Mutating a minibinder against the mercuric resistance operon regulatory protein

An arginine on a strand of the mercuric resistance operon regulatory protein from Alphaproteobacteria lay within reach of acidic and aromatic side chains from a designed, 78-residue minibinder. Nearby, the target's helices presented a mixture of charged and nonpolar groups. The structures and binding effects described here are a prediction model's estimates, presumably reasonable but never measured.

Target sequence: MIAIGEASRRSGVGIETIRYYEREGVVPRPVRAANNRRLYSEDDVGRLRFLKRCRDLGFPLADAKALLELSHRDDDECQSVKTIAERHTAKVREKIEELQRLEAALAELTRNCSDGNVSCPMLNRLSR

Starting binder sequence: MDFENLSEAELDRLFDEMMDAEFFARQGDEELAREFYELLSELSPENMEKLAEYFEGYGISREEFRGYVDFFVERFGQ

Predicted structure:
Amino acid sequence: MIAIGEASRRSGVGIETIRYYEREGVVPRPVRAANNRRLYSEDDVGRLRFLKRCRDLGFPLADAKALLELSHRDDDECQSVKTIAERHTAKVREKIEELQRLEAALAELTRNCSDGNVSCPMLNRLSR
Amino acid sequence: MDFENLSEAELDRLFDEMMDAEFFARQGDEELAREFYELLSELSPENMEKLAEYFEGYGISREEFRGYVDFFVERFGQ
């Protein structure tokens, strides 16, 4: 059992976010020590780390919570997980296309700025 | 001037209020954070020291505690 500061460091979840998750029921409230301090088990840290990984992949919090709940069941939940993942993959694909357009614009800026141009074609295109 | 020492229950409440205030401020809702900054700015140095000690009991270093305080000072301080 560890204090919230160490739980935050091990999970990568900020302390303020851990407290929010507990208040909103995203994760269970922690056990309290005799001195009323919050204590976190390895299972508690594991839940927080799982949520962190889902959030880093861009899942909305509601989907991350749903995935967490599915991971604790013995039932055949594979189809539910697949549906959530496929929906998110489509959103990620759209974002990849946006980033590819940005990459191309930045590459154009680099080429044209090395030619000693006094105006930036990329900034002109963005300002249109 | 602060005439009362903060109890452990009051310190735990301030901890929770600080975390809620920071969380919502990071989401663009600064109402709680402005209210908390006003409360924080009224604490005596003695009560600020007690709050820092309370954070250490949660495994939060004095340097990290200062970071939380600075979050509010930078947003709402002069």
């Amino acid at each position: 059992m560890i204090a919230i500061g160490e739980a935050s460091r091990r999970s990568g979840v900020g302390i303020e976010t851990i407290r929010y998750y507990e208040r909103e029921g995203v994760v269970p409230r922690p056990v309290r020590a005799a001195n009323n301090r919050r204590l976190y088990s390895e299972d508690d840290v594991g839940r927080l780390r799982f949520l962190k990984r889902c959030r880093d992949l861009g899942f909305p919090l509601a989907d991350a919570k749903a995935l967490l709940e599915l991971s604790h069941r013995d039932d055949d939940e594979c189809q539910s997980v697949k549906t959530i993942a496929e929906r998110h993959t489509a959103k990620v694909r759209e974002k990849i296309e946006e980033l590819q357009r940005l990459e191309a614009a930045l590459a154009e800026l680099t080429r044209n700025c090395s030619d000693g141009n006094v105006s930036c074609p990329m900034l002109n295109r963005l300002s249109r | 001037m602060d005439f009362e020492n903060l109890s452990e229950a009051e310190l735990d409440r301030l901890f929770d209020e600080m975390m809620d205030a920071e969380f919502f401020a990071r989401q663009g809702d600064e109402e709680l954070a402005r209210e908390f900054y006003e409360l924080l700015s009224e604490l005596s140095p003695e009560n600020m020291e007690k709050l820092a000690e309370y954070f250490e009991g949660y495994g939060i270093s004095r340097e990290e505690f200062r970071g939380y305080v600075d979050f509010f000072v930078e947003r709402f301080g002069q």

Helix 1 of the binder ran across the site. Its D12, D16 and D20 formed salt bridges with target arginines, while its F15, M19, F23 and F24 supplied nonpolar contacts. Helix 3, the following loop and helix 4 completed the interface. Each step mutated the best design so far, called the parent, and was judged against it.

Step 1. With R26Q, the predicted affinity of the binder for the target stayed about where it was. In binder helix 1, R26 had only grazed target E16, whereas the glutamine lay against that glutamate and formed a hydrogen bond with it. An exposed hydrogen bond competes with water, which may explain why the closer contact brought no clear benefit. The parent was retained.

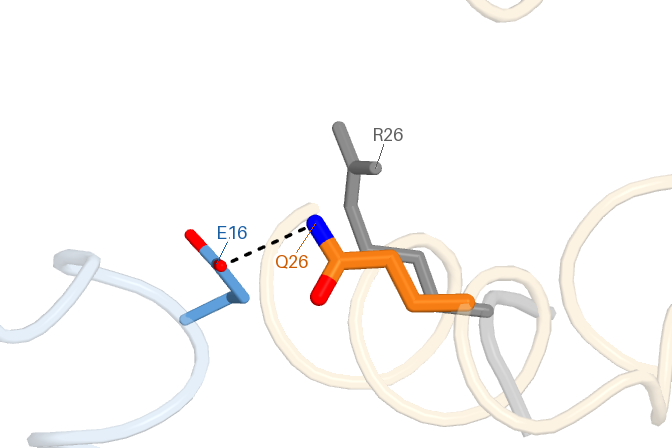
R26Q is shown beside target E16, with the old side chain in gray, the new one in orange and target residues in blue. Here and below, any dashes link polar atoms that lie close in one sampled model; the description keeps to bonds found in a majority of the models.

Step 2. The model estimated that Y68F left binding essentially unchanged. Y68, in binder helix 4, had been at the fringe of target I15 and E16. Without the hydroxyl, the ring settled against I15. Phenylalanine is a natural neighbor for isoleucine, but the difference was apparently too small to matter, and the mutation was not kept.

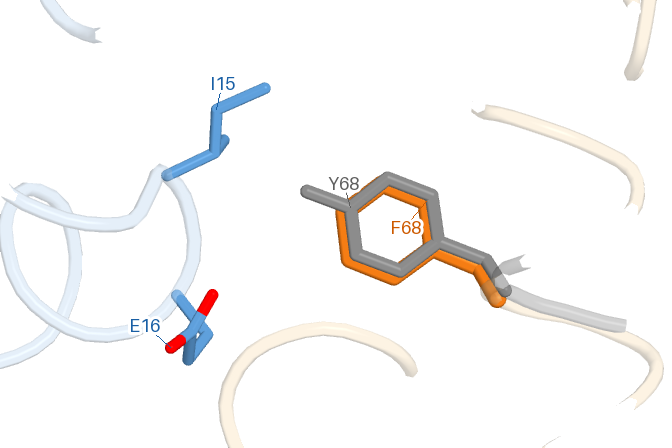
Y68F is shown with target I15 and E16.

Step 3. The predicted result of combining F15Q and R26E was a large loss of binding. In the parent, F15 of helix 1 rested against target I4, I15 and R19, and R26 lay just within reach of target E16. The variant could not be placed reliably on the target, so its contacts were unknown. Glutamine may have been a poor cover for the isoleucines, and the new glutamate may have repelled E16. The two effects could not be separated, and both mutations were discarded.

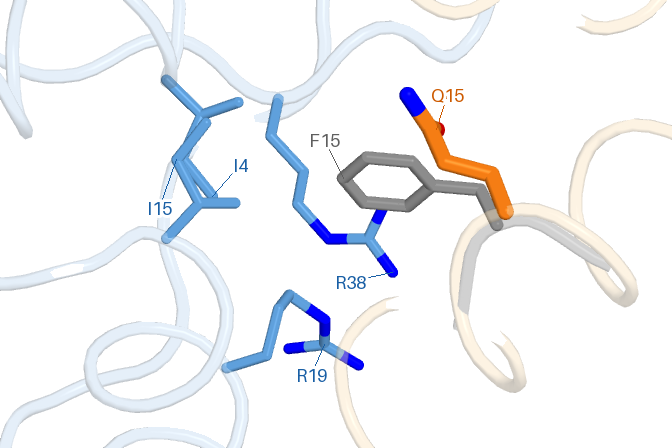
F15Q is shown with target I4, I15, R19 and R38, with the variant laid onto the parent's pose.

Step 4. For the F23Y variant, binding was expected to be on par with the parent's. F23, in binder helix 1, lay across target E16, T17 and Y20, and tyrosine covered the same residues. The ring seemed to supply the contact, with the hydroxyl tolerated but adding little. F23 stayed.

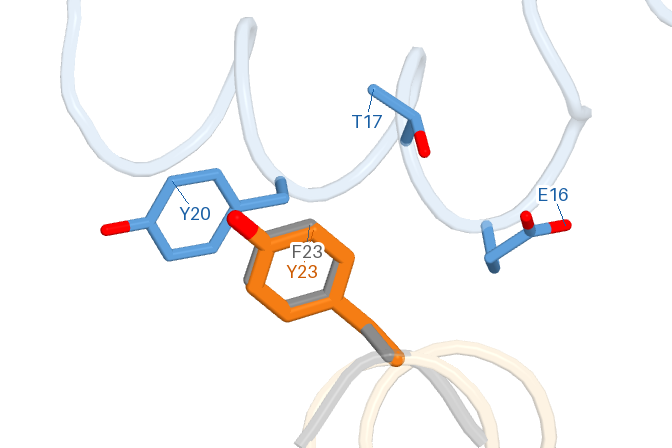
F23Y is shown with target E16, T17 and Y20.

Step 5. With F23Q installed, the design was predicted to be a far inferior binder. The ring that had covered target E16, T17 and Y20 was gone, and the model found no dependable arrangement of the complex. Considered alongside the tyrosine result, this suggested that a flexible, polar amide could not stand in for a broad aromatic face. The mutation was dropped.

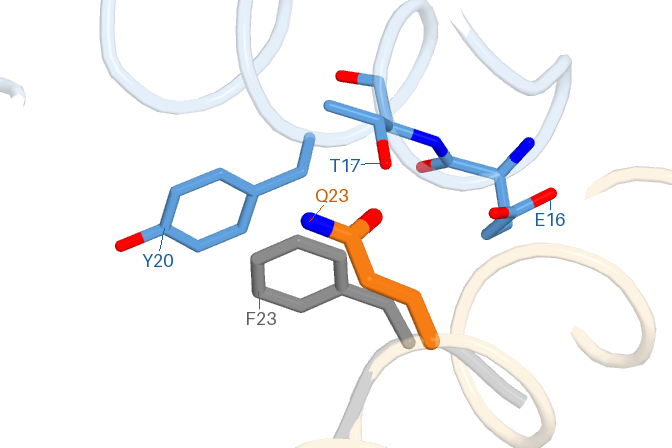
F23Q is shown with target E16, T17 and Y20, with the variant superimposed on the parent's pose.

Step 6. With Y58E, the computed affinity rose sharply. Y58, in binder helix 3, had lain against target I4, R37 and R38, with a hydrogen bond to R38 and a backbone-to-backbone hydrogen bond to G5. The glutamate remained against I4 and R37, formed a salt bridge with R38 and hydrogen-bonded to that arginine's backbone. Its own backbone now bonded to I4 as well as G5. Elsewhere, binder F15 exchanged its contact with target I15 for one with R38, and binder F24 lost touch with target Y20. A carboxylate probably suited this arginine-rich corner better than a bulky phenol because it could satisfy both a positive charge and a backbone amide. This variant became the parent.

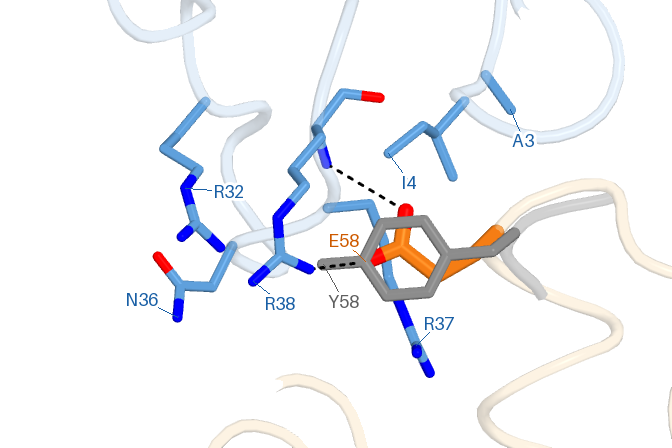
Y58E is shown among target A3, I4, R32, N36, R37 and R38.

Step 7. The model estimated that F23L greatly diminished binding. Leucine still met target E16 and Y20 but no longer reached T17, as phenylalanine had, and the neighboring binder E22 lost its packing against E16. Nonpolar character alone therefore seemed insufficient here, perhaps because a short, branched side chain could not span the surface that a flat ring covered. F23 was retained.

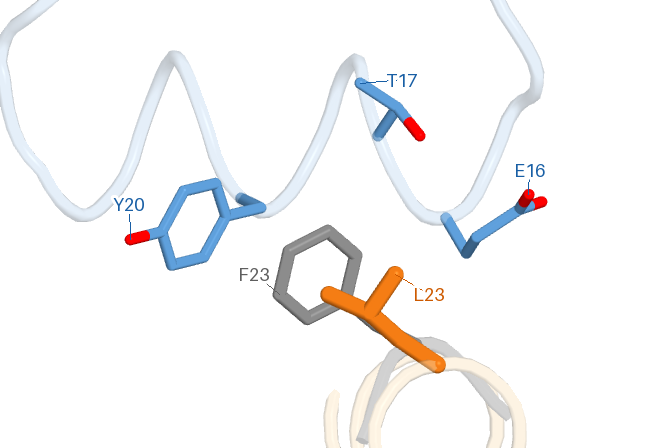
F23L is shown with target E16, T17 and Y20.

Step 8. The prediction for F23W was no appreciable change in binding. The indole covered target E16, T17 and Y20 just as the phenyl ring had, and some distance away binder D12 gained a hydrogen bond to target N36. The site evidently had room for a larger aromatic group, but neither the added bulk nor the new bond gave a clear advantage. The parent stood.

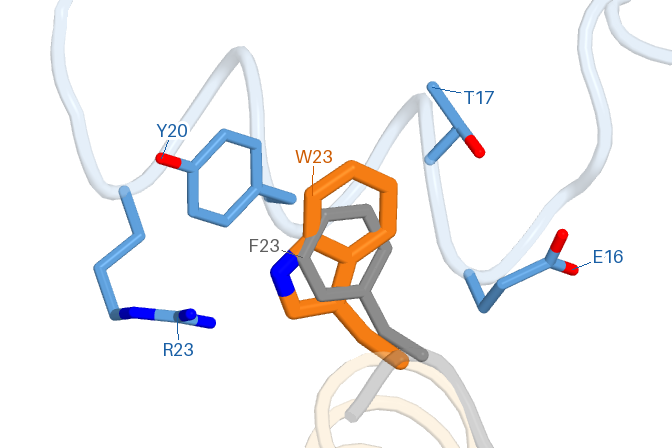
F23W is shown with target E16, T17, Y20 and R23.

Step 9. For F23Q, now made in the parent carrying E58, binding was expected to be far weaker. Once more the ring over target E16, T17 and Y20 was removed, and no trustworthy bound structure emerged. The improvement in helix 3 apparently could not compensate for this loss in helix 1, and the variant was set aside.

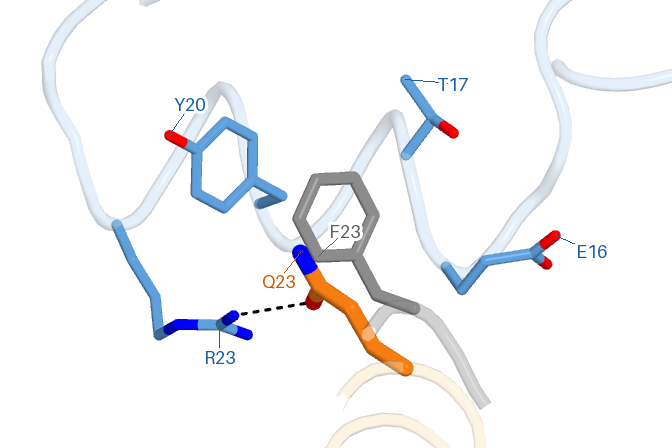
F23Q is shown with target E16, T17, Y20 and R23.

Step 10. With D20M installed, the design was predicted to be a superior binder. D20, in helix 1, had formed a salt bridge with target R23. Methionine gave up that bridge and lay along target R19, Y20 and R23. In addition, binder F24 regained contact with target Y20, and binder Y68 came against target I15. Arginine has a hydrocarbon stem beneath its charged tip, and covering these stems and the adjacent tyrosine was plausibly worth more than an exposed ion pair. M20 joined E58 in the new parent.

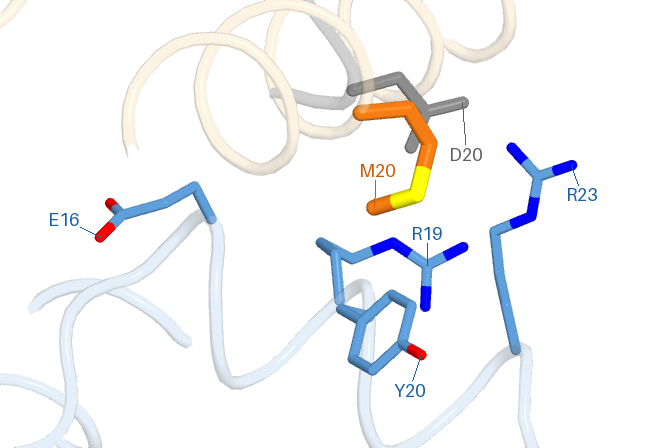
D20M is shown with target E16, R19, Y20 and R23.

Step 11. With R26K, the modelled affinity remained roughly level. Lysine formed a salt bridge with target E16, which the parent's arginine had only brushed. As with glutamine in step 1, a more definite polar contact made little difference, possibly because this position lay at the solvated edge of the interface. R26 was kept.

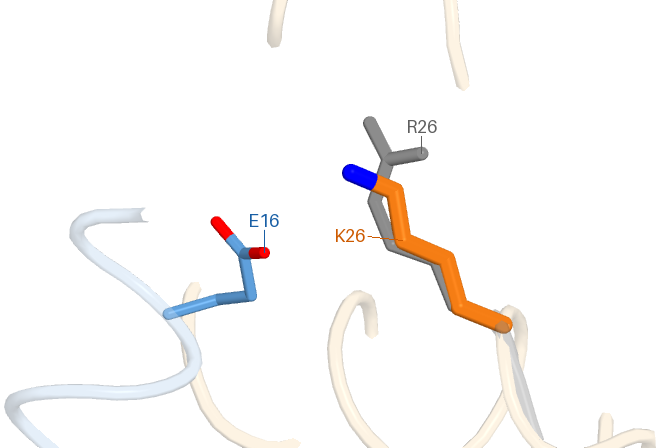
R26K is shown beside target E16.

Step 12. The model estimated that F23Y, repeated in the parent carrying M20 and E58, did not materially alter binding. Tyrosine again matched the contacts of phenylalanine with target E16, T17 and Y20. The hydroxyl seemed no more useful with methionine one helical turn away, and the parent was unchanged.

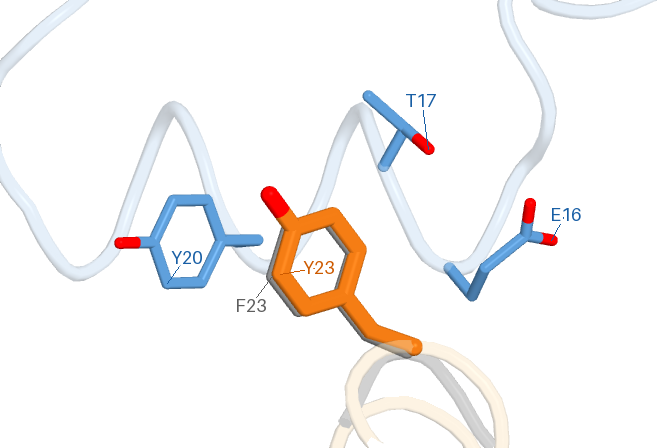
F23Y is shown against target E16, T17 and Y20.

Step 13. The computed effect of E58K was a large loss of binding. The glutamate had been paired with target R38 through both its charge and its backbone, while also making backbone hydrogen bonds to I4 and G5. With lysine, the binder's position became too uncertain to assign contacts. A positive side chain could not preserve the salt bridge and would probably be repelled by the nearby arginines. E58 remained.

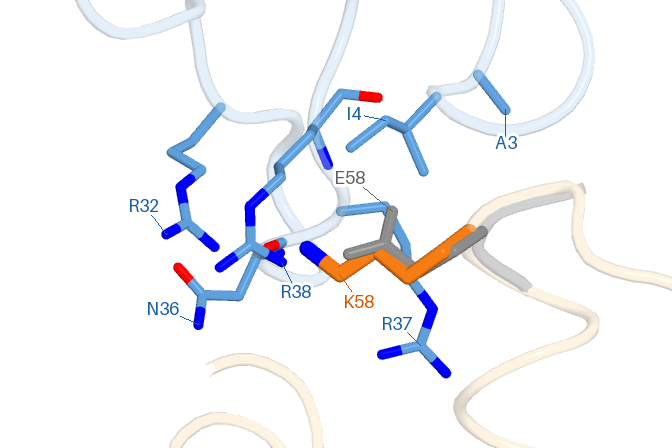
E58K is shown among target A3, I4, R32, N36, R37 and R38, with the variant laid onto the parent's pose.

Step 14. For the variant combining F15R and E22I, binding was expected to be much weaker than the parent's. Within helix 1, F15 had been lodged against target I4, R19 and R38, and E22 had lain against target E16 despite their like charges. The model could not settle on a binding mode for the variant. Placing an arginine between target arginines was a plausible cause, but the isoleucine might also have contributed. Neither mutation was carried forward.

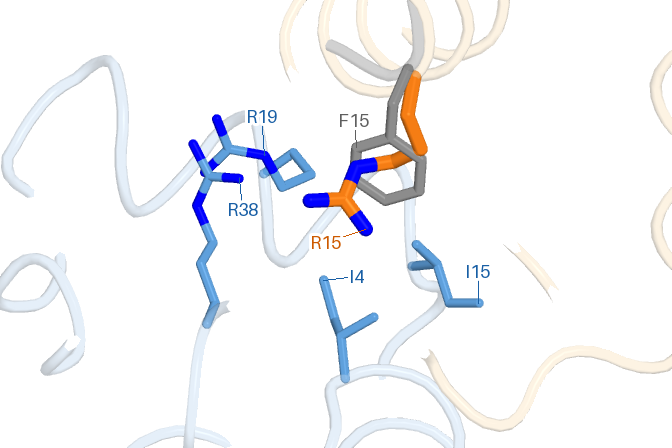
F15R is shown with target I4, I15, R19 and R38.

Step 15. With E22V and Y68F installed together, the design was predicted to be a better binder. Valine preserved the contact with target E16 while removing the negative charge beside it. Phenylalanine rested against target I15, as tyrosine had in this parent, and binder F15 recovered its own contact with I15. Relief of charge repulsion was an attractive explanation, especially as Y68F had been neutral in step 2. That test used a different parent, however, and E22V was never made alone, so the gain could be assigned only to the pair. Both were kept.

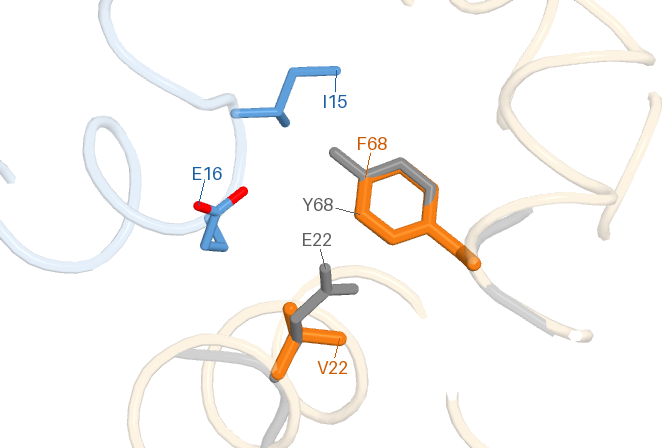
Y68F and E22V are shown with target I15 and E16.

Step 16. With E58K made in this new parent, the predicted affinity fell steeply. The glutamate had lain against target I4, R37 and R38, retaining its salt bridge and hydrogen bonds, whereas the lysine variant again had no reliable placement. The gains elsewhere seemed unable to offset a charge reversal beside R38, and the mutation was rejected.

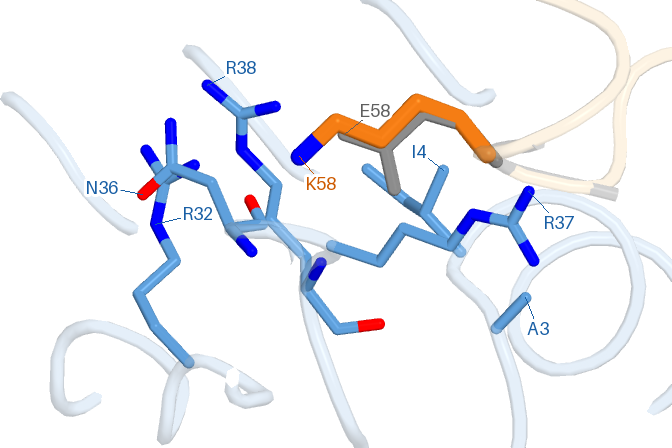
E58K is shown with target A3, I4, R32, N36, R37 and R38, with the variant superimposed on the parent's pose.

The best design overall came from step 15 and carried D20M, E22V, Y58E and Y68F. It was predicted to bind far better than the starting design, and its interface was modelled with confidence.

Final binder sequence: MDFENLSEAELDRLFDEMMMAVFFARQGDEELAREFYELLSELSPENMEKLAEYFEGEGISREEFRGFVDFFVERFGQ

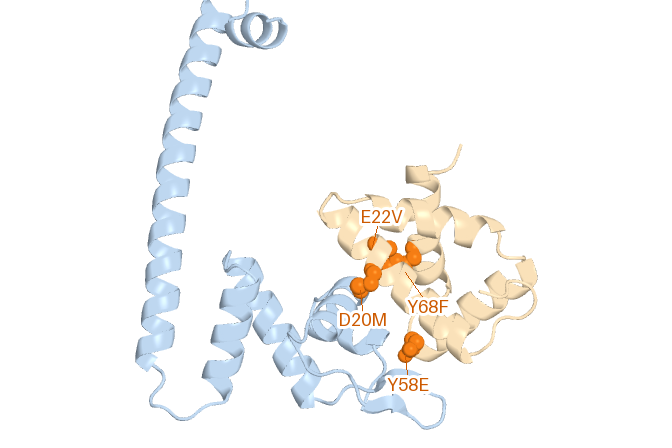
The whole final complex is shown with the target in pale blue, the binder in pale orange and the side chains that differ from the start as orange spheres.

Taken together, the predictions favored two features most clearly: a glutamate at binder position 58, engaging the charge and backbone of target R38, and an aromatic ring at position 23, spanning target E16, T17 and Y20. Phenylalanine, tyrosine and tryptophan served about equally at 23. The predictions disfavored leucine or glutamine there, and lysine at 58.

Nonpolar side chains were favored over the target's helices: methionine at 20 along R19, Y20 and R23, and the combination of valine at 22 beside E16 with phenylalanine at 68 against I15. F15 appeared worth preserving, although its polar replacements were tested only alongside other mutations. Position 26 accepted arginine, lysine or glutamine, and the final model showed R26 bridging to target E16. The salt bridges from binder D12, D16 and E64 to target arginines persisted, as did the nonpolar contacts of M19 and I60, but none was probed by mutation. Overall, the predictions favored a binder that brought acidic groups to the arginines of the target's strands and covered the adjoining helical surface with aromatic and aliphatic side chains.